# Shaping a nanobody against elongation factor 1-beta

The target is elongation factor 1-beta from a Euryarchaeota archaeon.

Target sequence: MGKVAVSFRIMPEDVEVDLGAVQRLIRESLGGKVKKLEVKPIAFGLKAVEAIVVVDDASGEMERVEAALGQIPGVGGVEAVEVTLL

Starting nanobody, numbered sequentially along its chain: QVQLQESGGGLVQAGGSLTLSCAVSGLSIRDAIVGWFRQAPGKEREFVAAINGYTGIPYYTDSVKGRFTISRDNAKNTVFLQMNSLKPEDTAVYYCAAERYNPGIPPFSEEDYRYWGQGTQVTVSS

In silico complex, binder last:
């Protein structure tokens, strides 16, 4: 099985959520799997965290990461938006 | 009977663009993983891109990321591969492949796809 880079879009549950705190919690939860974290505008007045996470391409790991991200306080939504075979 | 029909191949100069289409019959692409593989002369067939019809998530091999975009039109049961910034090394026969979506099986291996099109030639001149 190979490695993939999954690009996640992580939406705060409201505009007052501290995205810096969300980024720190993502790093604590996923550790070395996280290759990029960045706050990006996604629409007028709205920001999200872009996370690039490297996982095995075996079944289940991407879904488990998605679920873990969704459990972070302040997160309102998580979407895998692209996968790249490395 | 599942059938895949590729179209859109041709000759293009380096830096140019092409769009490949894969029309699928006999299988709803909403229930499928639909992918593109390519085979250059003298080389093994390799994974290019796939789209998971259930989740909508696109997959790419690293060498095409940022240049190629896979997409779908569920109403037409058709998958598209937009190829931009083409390079001579993209020259190959491009094959569409499909299989029923199975979350346990990654989309990258040709042996996991049961249904195949006949291929369309893409030639990129320098």
């Amino acid at each position: 099985m190979g490695k993939v880079a999954v690009s996640f879009r992580i939406m705060p549950e409201d505009v007052e959520v501290d995205l810096g705190a969300v980024q720190r919690l993502i790093r604590e939860s996923l550790g070395g799997k996280v290759k990029k974290l960045e706050v990006k505008p996604i629409a007028f007045g709205l920001k999200a965290v872009e996370a690039i996470v490297v996982v095995d391409d075996a079944s289940g790991e991407m879904e488990r990461v998605e679920a873990a991200l969704g459990q972070i306080p302040g997160v309102g939504g998580v979407e895998a938006v692209e996968v790249t075979l490395l | 009977q599942v059938q895949l029909q590729e179209s859109g191949g041709g000759l293009v100069q380096a830096g140019g663009s092409l769009t490949l289409s894969c029309a699928v019959s006999g299988l709803s692409i909403r229930d499928a993983i639909v992918g593109w593989f390519r085979q250059a002369p003298g080389k093994e067939r390799e994974f290019v891109a796939a789209i998971n019809g259930y989740t909508g998530i696109p997959y790419y091999t690293d060498s095409v990321k940022g240049r190629f975009t896979i997409s779908r039109d569920n109403a037409k049961n058709t998958v598209f591969l937009q190829m931009n910034s083409l390079k001579p090394e993209d020259t190959a026969v491009y094959y569409c492949a499909a299989e029923r979506y199975n979350p346990g099986i990654p989309p990258f291996s040709e042996e996991d796809y049961r249904y195949w099109g006949q291929g369309t030639q893409v030639t990129v001149s320098s």

Every structure and binding effect described here is a computed prediction, and none has been measured.

## The CDR3 and CDR2 contacts

What happens when the nanobody takes P103K and F108W in CDR3? Its Pro103 has no steady partner, while Phe108 rests against target Val4, Asp57 and Leu85.

Result: A large predicted loss, with no reliable placement on the target. Tryptophan may be too bulky for this patch, but its effect cannot be separated from that of the lysine.

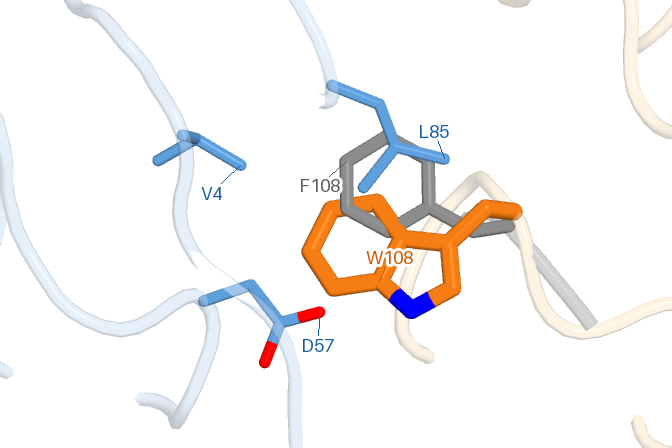
F108W laid onto the earlier pose, with the old side chain gray, the new one orange, and target Val4, Asp57 and Leu85 blue. These views use one predicted model apiece and draw its polar contacts as dashes; some don't hold up in repeat predictions, and the text doesn't count them.

In CDR2, Pro58 lies against target Glu82 and forms a backbone hydrogen bond with target Val83, which the binder's Tyr59 also touches. How do P58S and Y59M fare?

Result: The modelled interaction gets much weaker, and the binding position becomes uncertain. Trading rigid rings for more flexible residues may loosen the segment that meets the target's strand.

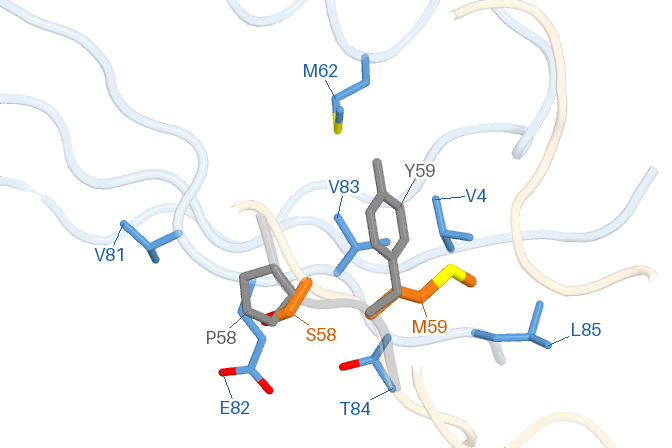
P58S and Y59M overlaid on the earlier pose, beside target Val81 through Leu85.

Suppose the mutations are P58G, at the proline touching target Glu82 and Val83, and P103H, at the proline with no lasting contact. What follows?

Result: This is a far poorer predicted binder, without a dependable pose. Proline restricts the backbone, so replacing both could leave the loops less ready to bind.

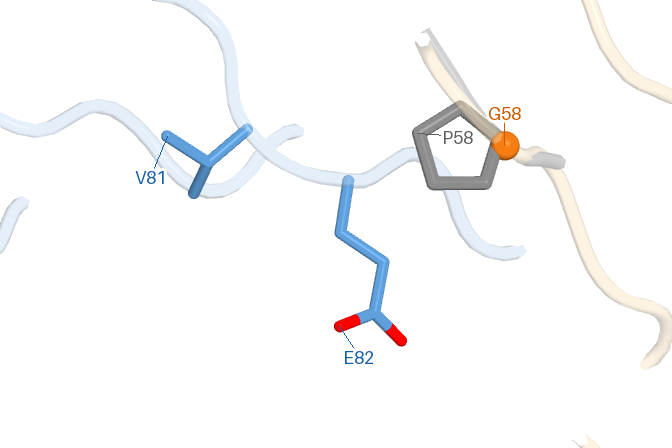
P58G on the earlier pose, with target Val81 and Glu82.

The binder's Ile57 only grazes target Met62, Ala80 and Val83, and Pro103 holds on to nothing. What do I57Q and P103D do?

Result: The modelled interface deteriorates sharply, leaving no trustworthy contacts to read. A polar glutamine may suit those nonpolar neighbours poorly, or aspartate may disturb CDR3.

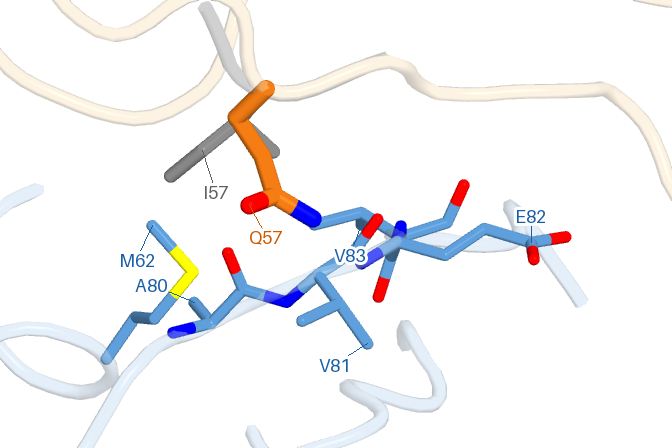
I57Q superimposed on the earlier pose, near target Met62, Ala80 and Val83.

What about Y59F with G104K? The first removes a hydroxyl from the ring lying on target Val83, and the second gives a charged side chain to a glycine that brushes target Ser59.

Result: A predicted loss, plain though smaller than those before, and the pose is again uncertain. The loop may need glycine's freedom to turn, although this round does not isolate that mutation.

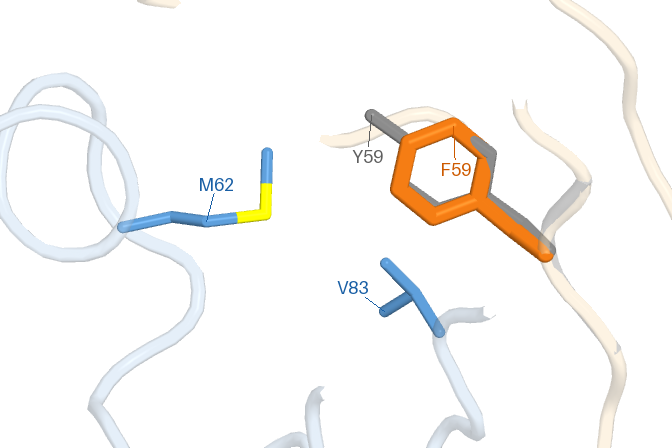
Y59F on the earlier pose, with target Met62 and Val83.

Pro58 sits against target Glu82, and Pro106 against target Asp57. How does the nanobody respond when P58R and P106D put a charge beside each of these acids?

Result: The modelled interaction becomes far weaker, and no convincing complex emerges. Arginine could in principle pair with the glutamate, but the new aspartate may be repelled by target Asp57.

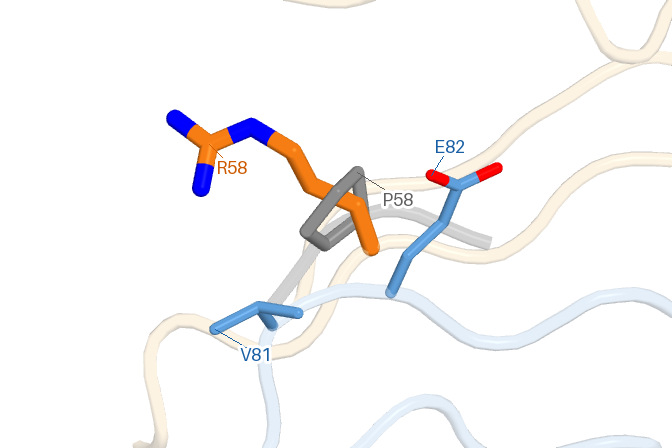
P58R overlaid on the earlier pose, next to target Val81 and Glu82.

I57A shortens the side chain that skims target Met62, Ala80 and Val83, and Y101F removes the hydroxyl from a CDR3 tyrosine with no regular target contact. What does this trimming do?

Result: It brings a large predicted loss and an unresolved pose. Such sparse original contacts do not explain the size of the effect.

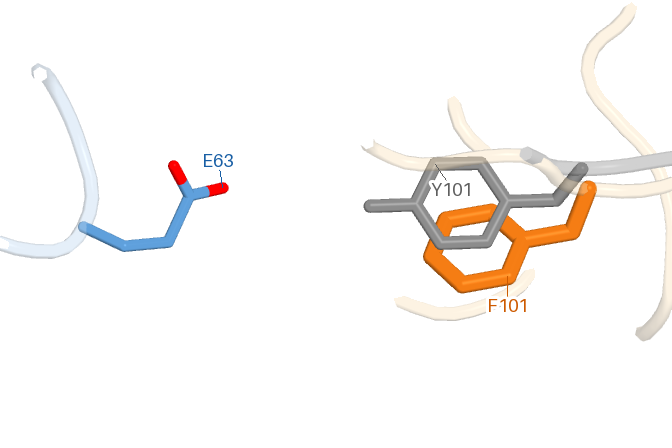
Y101F placed on the earlier pose, with target Glu63.

The binder's Pro106 and Phe108 both meet target Asp57, and Phe108 also reaches target Val4 and Leu85. What should we expect from P106W with F108E?

Result: The variant is a much poorer predicted binder and cannot be placed reliably. Glutamate would bring a negative charge among hydrophobic side chains and near an acid, a likely mismatch, and tryptophan may add crowding.

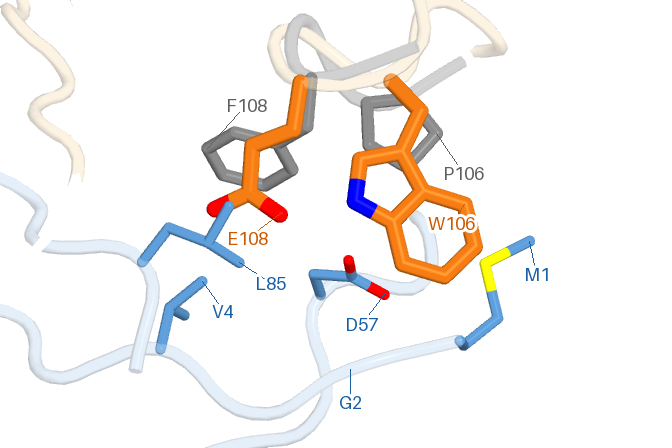
P106W and F108E on the earlier pose, near target Val4, Asp57 and Leu85.

How do I57H and F108Y compare with the working design, still the starting nanobody? Histidine replaces a light touch on target Met62, Ala80 and Val83, while tyrosine adds a hydroxyl to the ring against target Val4, Asp57 and Leu85.

Result: The modelled interface deteriorates greatly, with no clear binding position. Both mutations add polarity in largely nonpolar surroundings, so either could be responsible.

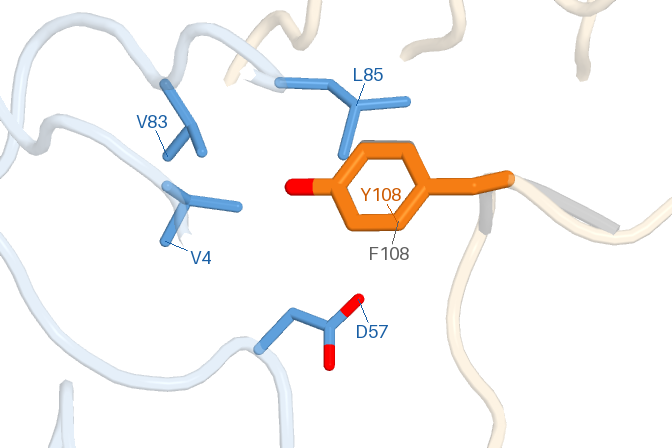
F108Y laid over the earlier pose, among target Val4, Asp57, Val83 and Leu85.

Now take P58L and P106N. What happens when leucine replaces the proline that meets target Glu82 and Val83, and asparagine replaces the one against target Asp57?

Result: A large predicted gain, and both mutations enter the working design. Leu58 no longer leans on target Glu82, but keeps the backbone hydrogen bond to target Val83 and also bonds to the backbone of target Val81. Asn106 only brushes target Asp57. Elsewhere, the binder's Phe108 reaches target Val83, and its Lys65 settles against target Glu82 while losing a hydrogen bond to target Thr84.

Unlike proline, leucine has a backbone NH to donate, which plausibly extends the pairing along the target's strand. Yet serine, glycine and arginine offer that NH too, and their variants lose. The side chain or the accompanying mutation presumably matters as well, so the credit belongs to the pair.

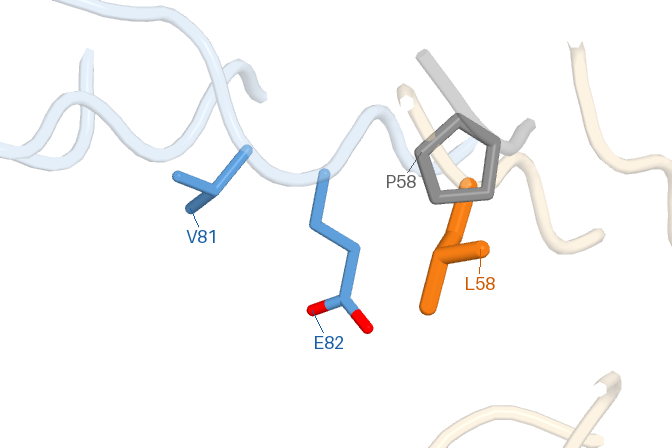
P58L beside target Val81 and Glu82.

## Side chains along the target's strand

The binder's Gly56 makes glancing contact with target Val81, and Tyr59 rests on target Val83. What do G56L and Y59F do to the new working design?

Result: Predicted binding is essentially unchanged, and neither mutation is kept. Leu56 still only grazes target Val81, Phe59 stays on target Val83, and the binder's Ile57 picks up contact with target Glu82. The tyrosine hydroxyl seems dispensable here, which casts some suspicion on G104K in the earlier round with Y59F.

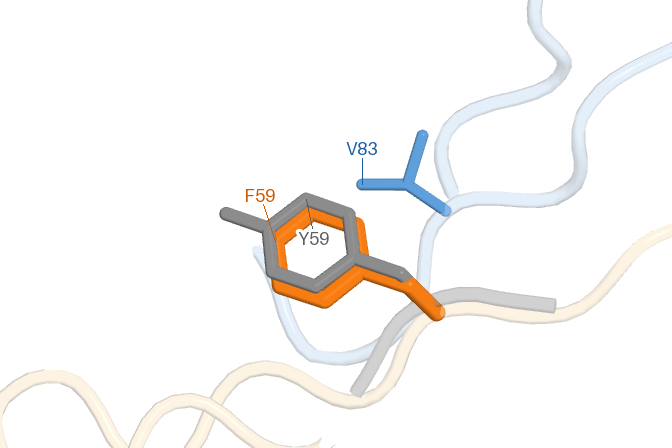
Y59F with target Val83.

What if L58R and Y59E place opposite charges side by side? At present, Leu58 pairs through its backbone with target Val81 and Val83, and Tyr59 covers the latter valine.

Result: The modelled interaction weakens greatly, and no credible pose remains. Glutamate is probably a poor substitute for an aromatic ring against valine, though arginine may contribute to the loss.

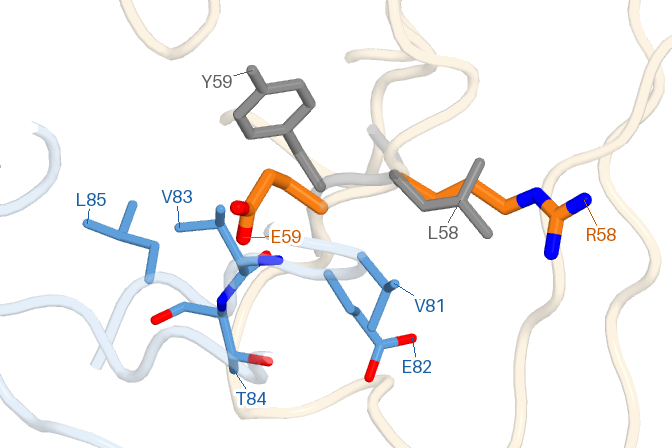
L58R and Y59E on the earlier pose, along target Val81 through Leu85.

L58F puts a ring on the residue bonded to target Val81 and Val83, while F108I removes the ring that touches target Val4, Val83 and Leu85. With both positions still hydrophobic, what is the effect?

Result: A far poorer predicted binder, whose placement is unclear. Hydrophobicity alone appears insufficient: branched isoleucine may not cover the patch as a flat ring does, or phenylalanine may fit badly at position 58.

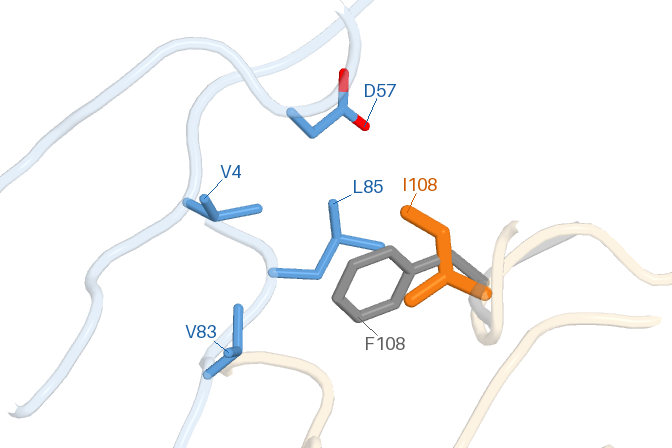
F108I overlaid on the earlier pose, with target Val4, Asp57, Val83 and Leu85.

## The periphery in CDR1 and CDR3

Neither Arg30 in CDR1 nor Asp112 in CDR3 has a steady contact with the target. What comes of replacing their charges with small polar side chains, through R30S and D112S?

Result: The modelled interaction gets plainly stronger, and both mutations are carried into the working design. Neither serine makes a lasting contact, so the contacts do not explain the gain. An indirect effect on loop shape is possible, from either mutation or both.

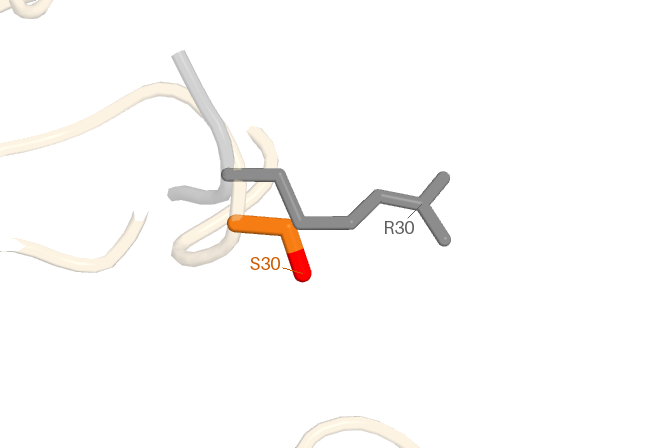
R30S, with no target residue near enough to be drawn.

## CDR2 and the backbone pairing

Leu58 holds target Val81 and Val83 through backbone hydrogen bonds, and Tyr59 lies against target Val83. Where do L58N and Y59G take the design?

Result: To a large predicted loss, without a well-defined complex. Glycine removes the ring and frees the backbone, and both new residues tend to favor strands less than those they replace. The pairing may therefore be harder to maintain.

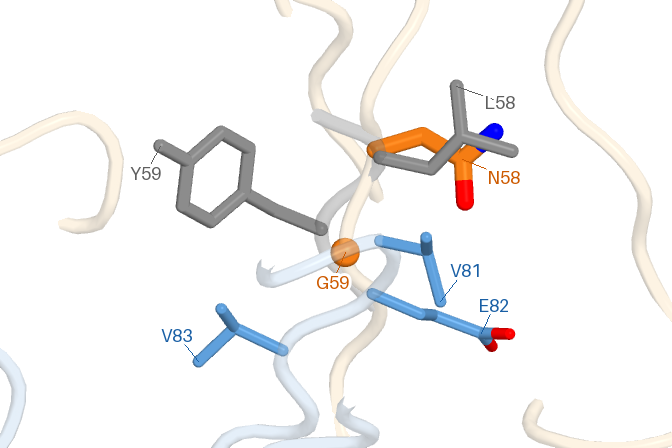
L58N and Y59G on the earlier pose, beside target Val81, Glu82 and Val83.

In the working design, Ile57 now rests on target Ala80, next to the backbone bonds from Leu58 to target Val81 and Val83. How do I57L and L58H change matters?

Result: The modelled interface deteriorates plainly, although the nanobody still finds a pose. Leu57 touches target Ala80, Val81 and Glu82, while His58 keeps the backbone bond to target Val83 but loses that to target Val81. The broader contact apparently fails to make up for the shorter pairing. Notice that histidine has a backbone NH, so having one does not guarantee the bond.

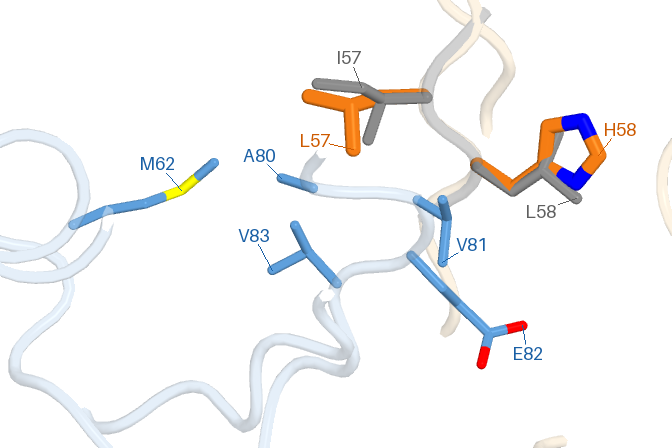
I57L and L58H near target Met62 and Ala80 through Val83.

And if I57L comes with Y59H, altering the binder's contacts with target Ala80 and Val83 while leaving Leu58 in place?

Result: The variant is a much poorer predicted binder, with no reliable pose. Because Leu57 is compatible with a pose in the previous round, suspicion falls on His59, whose smaller, more polar ring may cover the valine less well. Neither mutation is tested alone, however.

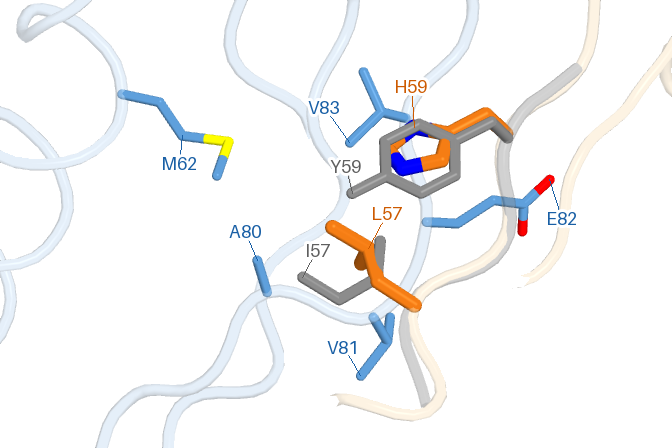
I57L and Y59H on the earlier pose, near target Met62 and Ala80 through Val83.

## The whole interface

The best design carries R30S, P58L, P106N and D112S. It is a far better predicted binder than the starting nanobody, and its interface is modelled with moderate confidence.

Final sequence: QVQLQESGGGLVQAGGSLTLSCAVSGLSISDAIVGWFRQAPGKEREFVAAINGYTGILYYTDSVKGRFTISRDNAKNTVFLQMNSLKPEDTAVYYCAAERYNPGINPFSEESYRYWGQGTQVTVSS

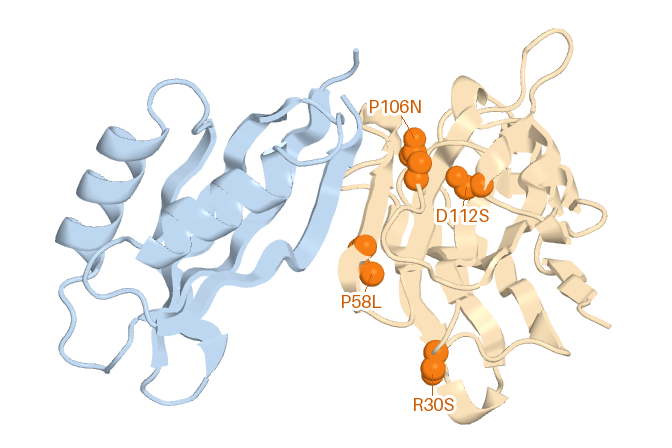
The final complex, with the target pale blue, the binder pale orange and the side chains that differ from the start as orange spheres.

What does this target want from a binder? The predictions favor backbone pairing along its C-terminal strand: binder Leu58 with target Val81 and Val83, binder Tyr60 with target Val83 and Leu85, and binder Asp62 with target Leu85. Framework contacts reinforce this, as Tyr60 lies against target Glu82, Asp62 touches target Leu86, and Lys65 rests on target Thr84 and forms a salt bridge with target Glu82. Those framework positions are never mutated, so their tolerance is unknown.

Around the pairing, the predictions favor nonpolar surfaces of the appropriate shape on the binder: isoleucine at 57 against target Ala80, leucine at 58, tyrosine or phenylalanine at 59 against target Val83, and phenylalanine at 108 against target Val4, Val83 and Leu85. They also favor the binder's Asn106 in company with Leu58, and its Ser30 and Ser112 together.

What to avoid is less certain, since every mutation comes with a partner. The predictions disfavor variants that put charged or small polar residues in binder positions 57 to 59, strip those side chains away, replace the binder's Pro103 or Phe108, or bring an acid close to target Asp57.